# Fitting a nanobody to the helices of AlpA

How does a binder cover exposed leucines and aromatic rings while accommodating the arginines and glutamates among them? That is the problem posed by this mostly helical site on AlpA, a putative DNA-binding transcriptional regulator from Hyphomicrobiales. All structures and outcomes here are model predictions, untested by experiment.

Target: MNYHPELPASGFVTPQWVKRRYSISNSTMYSWLAQDYLPKTYRVGPRAVRFRVEDIREFEAKLLSAGKEG

Starting nanobody: QVQLQESGGGLVQAGDSLRLSCTTSGSTSSIFIMGWFRQAPGEEREFGASITWDGSTYYADSVKGRFTISRDNAKNTVYLQMNSLKAEDTAVYYCAATLRPSGYGKFGPPYWGQGTQVTVSS

Predicted starting complex, target first:
Amino acid sequence: MNYHPELPASGFVTPQWVKRRYSISNSTMYSWLAQDYLPKTYRVGPRAVRFRVEDIREFEAKLLSAGKEG
Amino acid sequence: QVQLQESGGGLVQAGDSLRLSCTTSGSTSSIFIMGWFRQAPGEEREFGASITWDGSTYYADSVKGRFTISRDNAKNTVYLQMNSLKAEDTAVYYCAATLRPSGYGKFGPPYWGQGTQVTVSS
């Protein structure tokens, strides 16, 4: 059984969800954002940002093609 | 390390159906997404379909509606059901898998199978 969260059908997911889904550290997640590797976040409150599910879906759809790094 | 083995290729007539299988072995618990690519002679390898471990599917426009990707987690196997086959579907079909990152890096290059030939005669 997988211990990583599943992608919801719609809506938004948190930075914590992203870190758990991909098994990455906070610093790795923000490095990916700075490189435009992850989709952009949306501010939903003063200290709260989220990722759109549809943007995550597009990111994941490209992983087999975009995984060539060497 | 992960190994991929395709099966189910062959020679069929236009309009026929064919089901490809890709079985994984080795350290499979970290597999995040698997999929199928195809390559006709003299062409670049082309994305066909993919499926994440939690069941999200993605298809290239050229196969959407005719091909269906599915998985059986108990068998560590991903399937490509190909319906209404056309001569243009003739290619070597490759299975691919990418693991979740385990360190500082991005998703790495996929692991690839050896390929299975699909030939569609008209």

Numbering runs sequentially along each chain, without an antibody scheme. Target residues are labelled as such, and all others are the binder's. Each mutant is made from, and compared with, the best design so far, initially the starting nanobody.

## The CDR2 edge and the base of CDR3

I33F+S56P+Y58F is expected to weaken the complex greatly. Phe33 reaches beyond target Leu64 to Glu60 and Leu63, but neighbouring Phe32 loses that same Leu63, perhaps crowded out. Tyr58 lay against target Arg57, Glu60 and Ala61, whereas Phe58 only grazes the alanine. Pro56 adds nothing, and no single swap can be blamed.

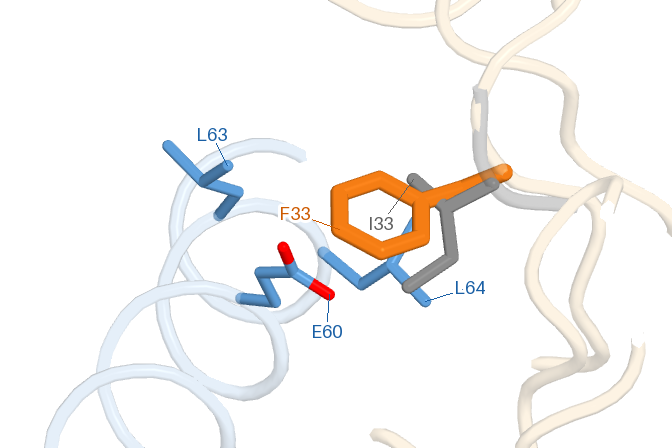
I33F beside target Glu60, Leu63 and Leu64, with the old side chain gray, the new one orange and target residues blue. Here and below, any dashes link polar atoms that lie close in one sampled model; the text counts only contacts that most of the models share.

Following Y58D+Y104W, the binder is predicted to hold the target much less tightly. Neither new side chain finds a steady partner, the pose shifts, and Asp54 loses its hydrogen bond to the backbone of target Leu7. A carboxylate near target Glu60 may be unwelcome, though Trp104 could also be responsible.

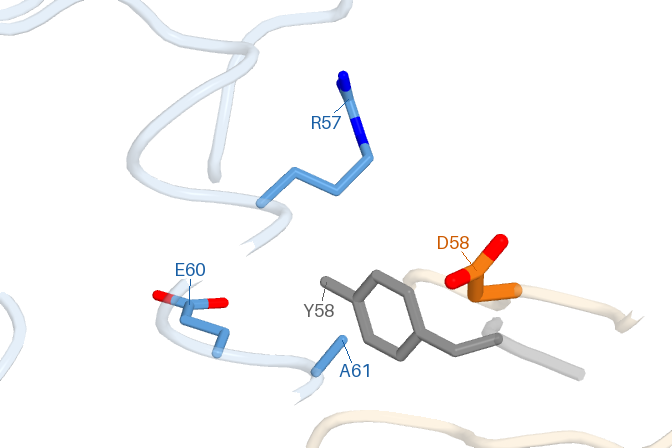
Y58D with target Arg57, Glu60 and Ala61.

My read on A97M+R100D is a large predicted loss in affinity. Met97, like the alanine, merely brushes target Leu64. Arg100 hydrogen-bonded to target His4 and rested against both it and Tyr22, while the short aspartate hardly reaches the histidine. Asp54's bond to the target backbone goes too.

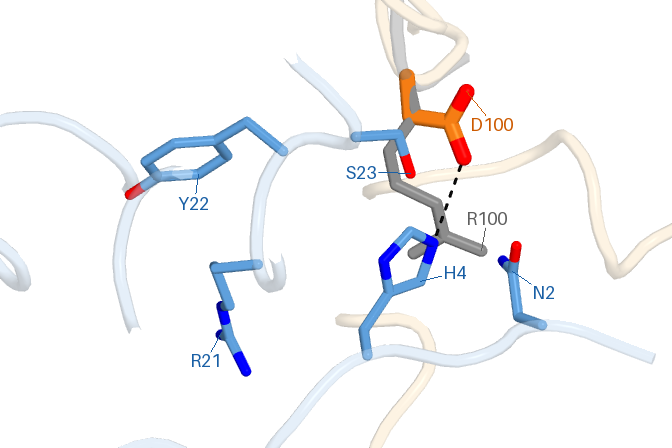
R100D among target Asn2, His4, Arg21, Tyr22 and Ser23.

Relative to the best design so far, A96Y probably binds far worse. Ala96, at the base of CDR3, only skims target Leu64, and with tyrosine there is no reliable pose. I suspect the position lacks room for a ring.

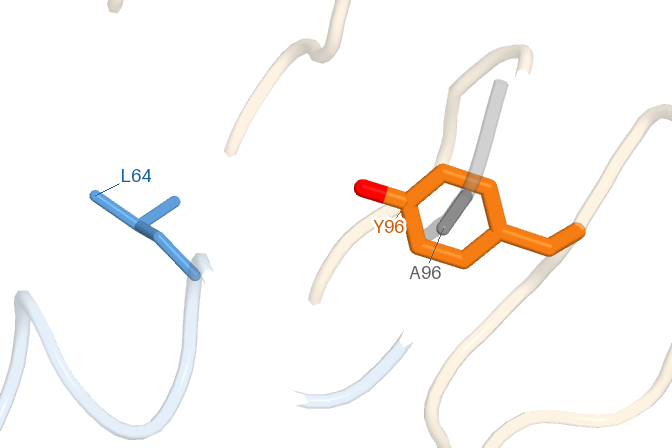
A96Y near target Leu64.

## CDR1 and the face of CDR3

Were the binder to take on F32Q, the predicted result would be a loss of binding. Phe32 in CDR1 sits among target Arg21, Tyr22, Glu60 and Leu63. Glutamine keeps the tyrosine and hydrogen-bonds to the arginine's backbone, but gives up the other packing. That bond apparently cannot repay the lost nonpolar contact.

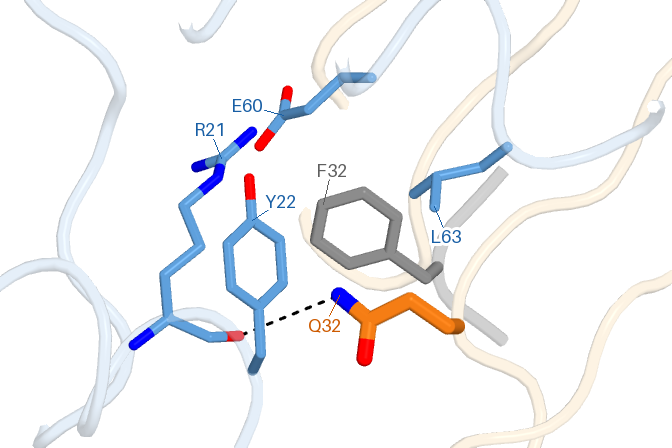
F32Q among target Arg21, Tyr22, Glu60 and Leu63.

For F32Q+T98F+Y104T, computed binding is much lower. Thr98 sat lightly by target Leu63 and Leu64, and Tyr104 by target Thr28 and Trp32. With no trustworthy pose, contacts cannot explain why this fares worse than glutamine alone.

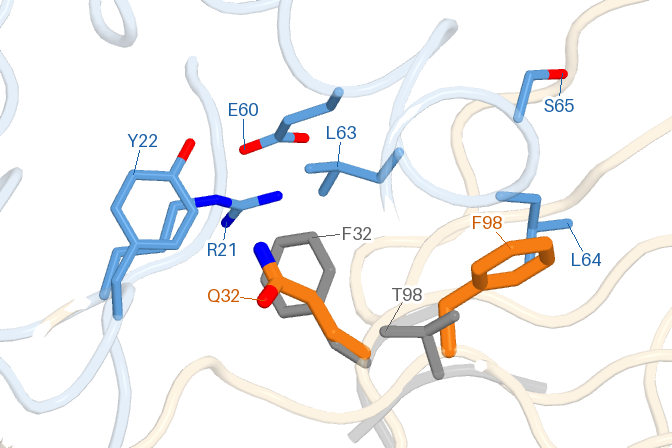
F32Q and T98F laid onto the earlier pose, with target Arg21, Tyr22, Glu60, Leu63, Leu64 and Ser65.

P101E is expected to leave the complex about as strong as before. Glutamate gives up the proline's contact with target Trp32, and Phe107 leaves that ring too. Meanwhile Thr98 gains packing and a backbone hydrogen bond at target Leu63, so gains may offset losses. The swap is not kept.

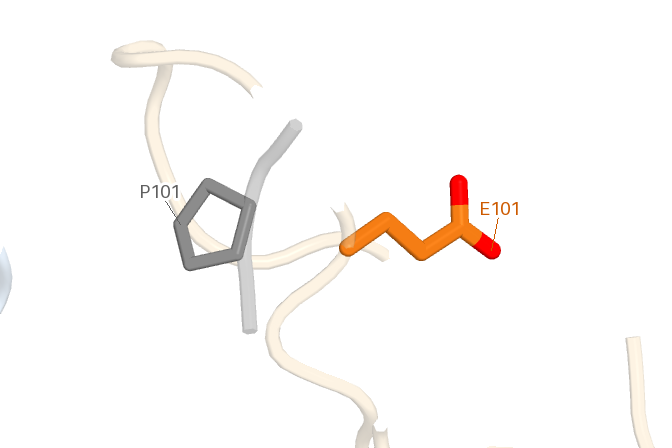
P101E with the old binder laid onto the new pose, where no target residue is close enough to draw.

With F32D+K106F, the binder should grip far less tightly, by prediction. No dependable pose emerges. Asp32 would put a negative charge beside target Glu60, while Phe106 cannot make the lysine's hydrogen bond to target Gln35 and may fit poorly against target Trp32 and Tyr37. Either swap could contribute.

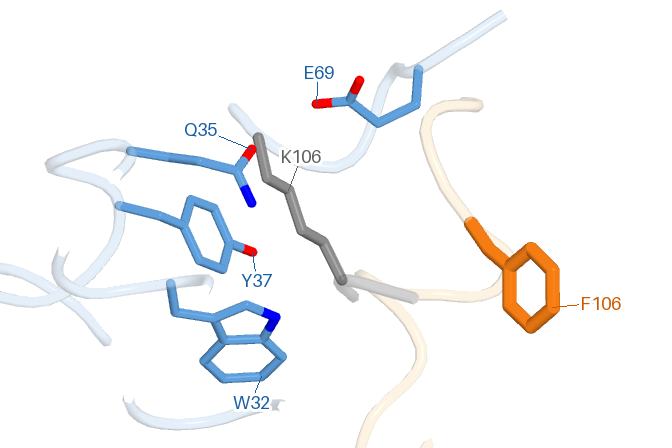
K106F laid onto the earlier pose, with target Trp32, Gln35, Tyr37 and Glu69.

I read A97M+R100L as probably no real difference in predicted affinity, and it is not carried forward. Leu100 lacks the arginine's hydrogen bond but still lies against target His4 and Tyr22. Since Met97 is common to both mutants, the earlier A97M+R100D loss points to the aspartate. Packing here seems to matter more than positive charge.

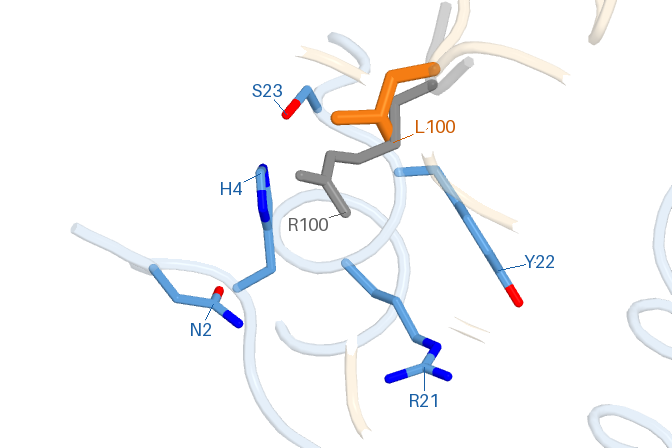
R100L among target Asn2, His4, Arg21, Tyr22 and Ser23.

Against the best design so far, F32L is predicted to bind better, and it takes over. Leucine retains target Arg21, Tyr22 and Glu60 while releasing Leu63, whose backbone now hydrogen-bonds to Thr98. Ser56 bonds to target Arg57, and Ile33 replaces Tyr58 against target Glu60. A smaller side chain that stays nonpolar may let its neighbours settle in.

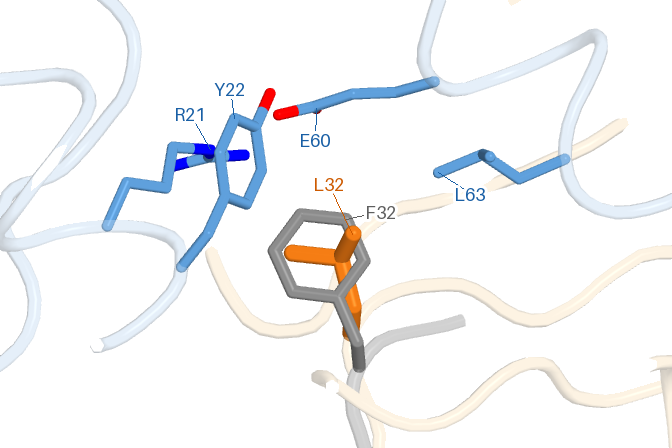
F32L among target Arg21, Tyr22, Glu60 and Leu63.

## Around target Leu64

Adding A96I would bring a large loss of modelled binding. Isoleucine makes real contact with target Leu64, which alanine only skimmed, but Leu32 comes off target Glu60. Together with the tyrosine result, this suggests that bulk at 96 disturbs the fit, even when it adds contact.

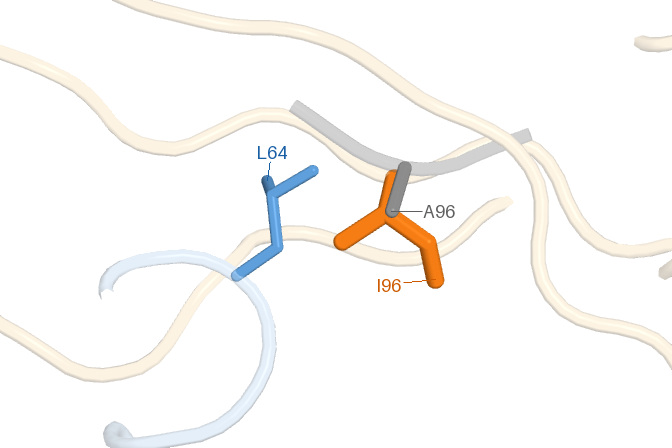
A96I near target Leu64.

For I33D+G105V, predicted binding is far lower, with no credible pose. Ile33 rested on target Glu60 and Leu64, poor company for a carboxylate. Gly105 lay just beside target Trp32, and valine might strain the loop there. The two effects cannot be separated.

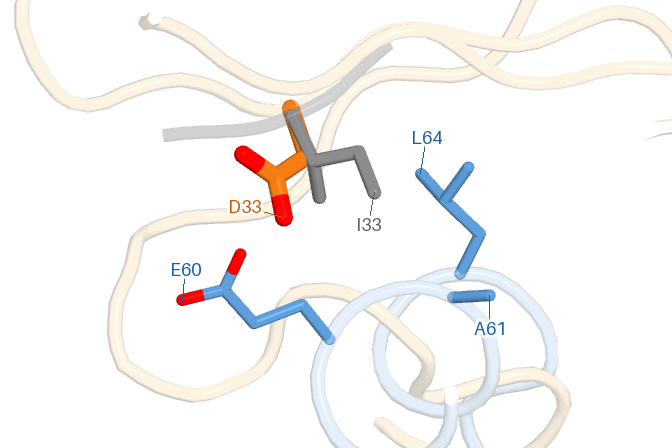
I33D laid onto the earlier pose, with target Glu60, Ala61 and Leu64.

W53F+T98V is expected to strengthen the complex, and becomes the best design so far. Phe53 in CDR2 keeps the tryptophan's contact with target His4 and adds Arg21. Val98 trades threonine's hydrogen bond for packing on both target Leu63 and Leu64, a natural match for an all-hydrocarbon side chain. Both changes look sensible, but neither is tested alone.

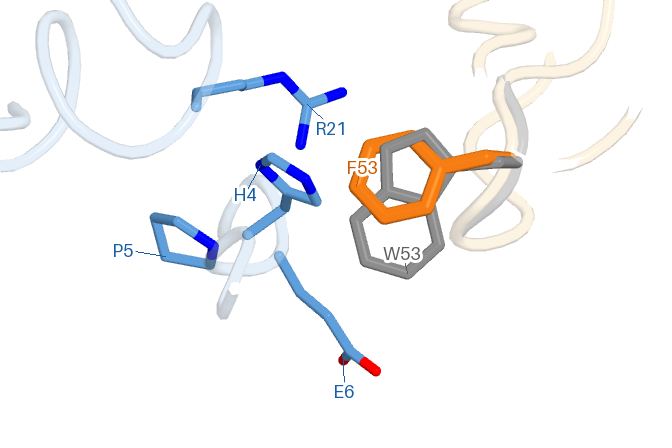
W53F with target His4, Pro5, Glu6 and Arg21.

Following A97W+P101L+P109H, predicted binding is much weaker. Trp97 and Leu101 find no lasting partner, so the contact between Pro101 and target Trp32 is gone, and His109 remains marginal to target Ala66 and Gly67. Arg100 loses target His4 and the hydrogen bond it now makes to target Arg21's backbone. Removing two prolines may reshape CDR3.

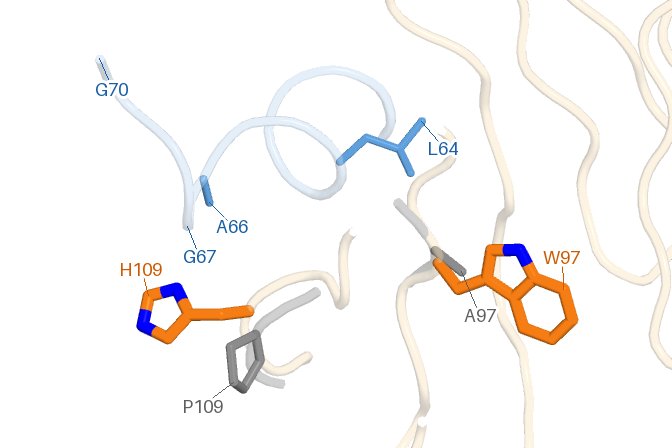
P109H and A97W with target Leu64, Ala66, Gly67 and Gly70.

## The target's N-terminal loop and the flanking patches

My read on I33P+Y58F+R100K is a probable loss in modelled affinity. Lys100 gains packing on target Tyr22 and Ser23, hydrogen-bonding to the serine in place of Arg21, and Phe58 keeps the tyrosine's partners. However, Pro33 and Leu32 both leave target Glu60, and Phe53 leaves target Arg21. New CDR1 contacts with target Tyr3 and His4 apparently do not compensate.

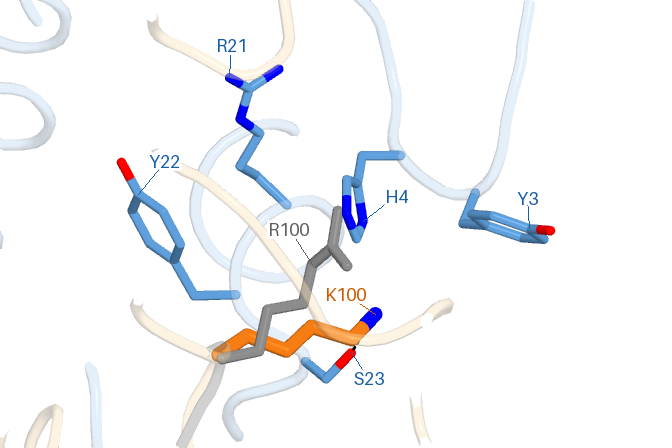
R100K with target Tyr3, His4, Arg21, Tyr22 and Ser23.

Compared with the best design so far, F53L+P109G is predicted to bind far worse. Leu53 holds neither target His4 nor Arg21, suggesting that a flat ring suits this spot. Gly109 may also loosen CDR3: Pro101 moves from target Trp32 to Tyr22 and Ile24, and Arg100 and Lys106 lose their hydrogen bonds.

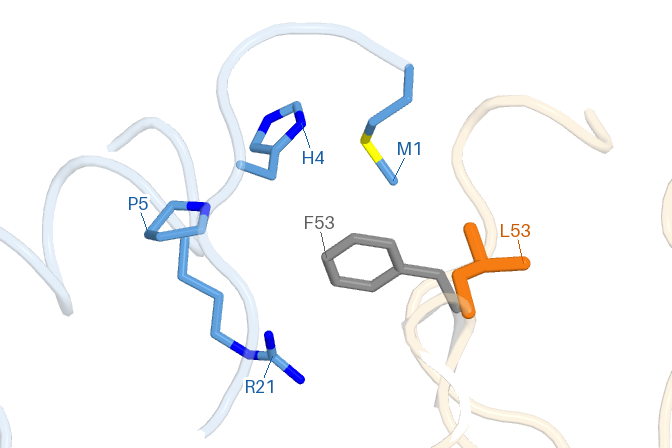
F53L with target Met1, His4, Pro5 and Arg21.

Were S50V+F53Y+K106T adopted, the computed result would be a steep loss of binding. Val50 gains packing on target Leu64, and Thr106 keeps target Trp32 and Tyr37 without the bond to Gln35. Tyr53, though, loses target Arg21 and scarcely meets His4, while Asp54 loses its backbone bond to target Leu7. The added hydroxyl may unsettle CDR2, though it is not isolated.

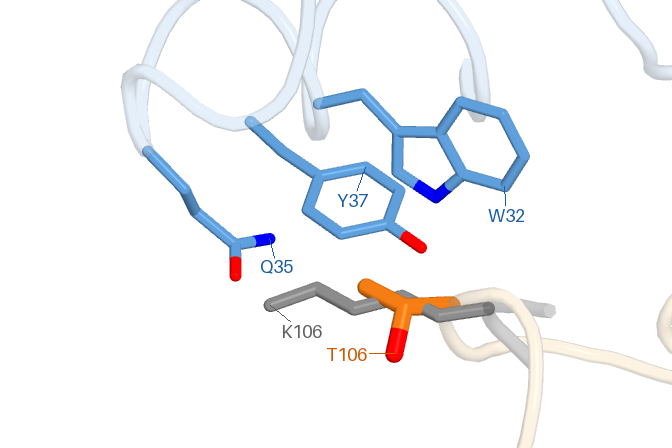
K106T with target Trp32, Gln35 and Tyr37.

For I33V+R100Y, predicted binding is lower. The shorter Val33 keeps target Leu64 but no longer reaches Glu60. Tyr100 stays against target His4 without the bond to Arg21's backbone, and Phe53 loses that arginine too. Several modest losses may be adding up.

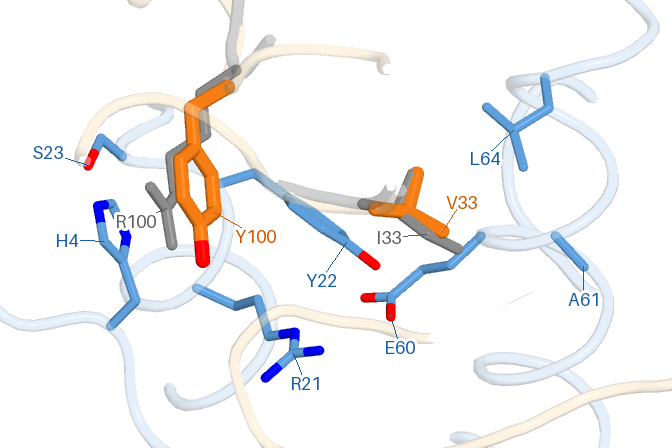
R100Y and I33V with target His4, Arg21, Tyr22, Ser23, Glu60, Ala61 and Leu64.

S56D+Y58V+K106L is expected to strengthen the complex, and is kept. Ser56 had only a glancing contact by now, whereas Asp56 nestles against target Leu7 and Arg57 and forms a salt bridge with the arginine. Val58 retains that arginine but releases target Ala61. Leu106 covers target Trp32 and Tyr37 without bonding to Gln35. The salt bridge is an attractive explanation, but the credit is shared.

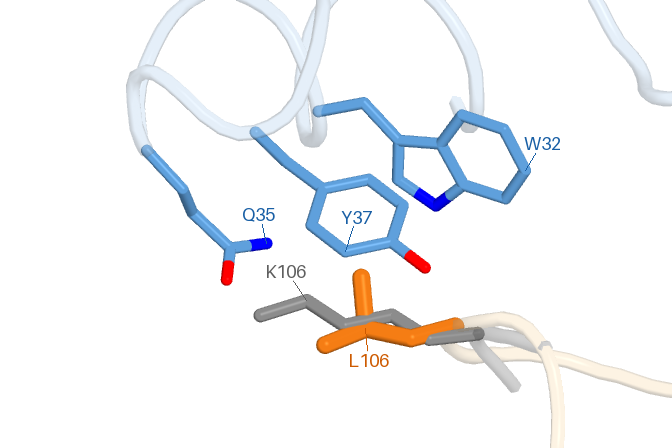
K106L with target Trp32, Gln35 and Tyr37.

## The whole interface

The best design overall carries F32L+W53F+S56D+Y58V+T98V+K106L. It has a confidently modelled interface and is predicted to bind far better than the start.

Final nanobody: QVQLQESGGGLVQAGDSLRLSCTTSGSTSSILIMGWFRQAPGEEREFGASITFDGDTVYADSVKGRFTISRDNAKNTVYLQMNSLKAEDTAVYYCAAVLRPSGYGLFGPPYWGQGTQVTVSS

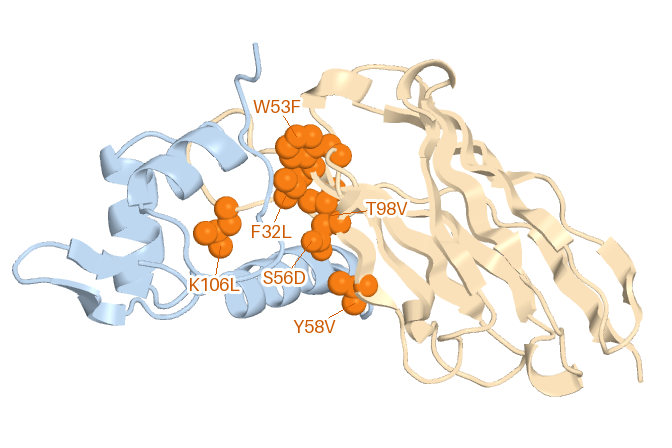
The final complex, with the target pale blue, the binder pale orange and side chains that differ from the start as orange spheres.

The predictions favor a nonpolar core of moderate bulk: Leu32 against target Arg21, Tyr22 and Glu60, with Ile33, Val98, Pro110 and framework Phe37 around target Leu64. Phe107, never varied, spans target Tyr22, Trp32, Tyr37, Phe59 and Leu63, with Leu106 alongside. Near target His4, they favor phenylalanine at 53 and a side chain at 100 that can also pack on target Tyr22, such as arginine or leucine.

Acids suit positions facing the target's arginines, with Asp54 paired to Arg21 and Asp56 to Arg57, while valine suffices at 58. The predictions argue against bulk at 96, glutamine at 32 and aspartate at 100. Less certainly, because other swaps came along, they also disfavor aspartate at 32, 33 or 58 and replacing Pro109.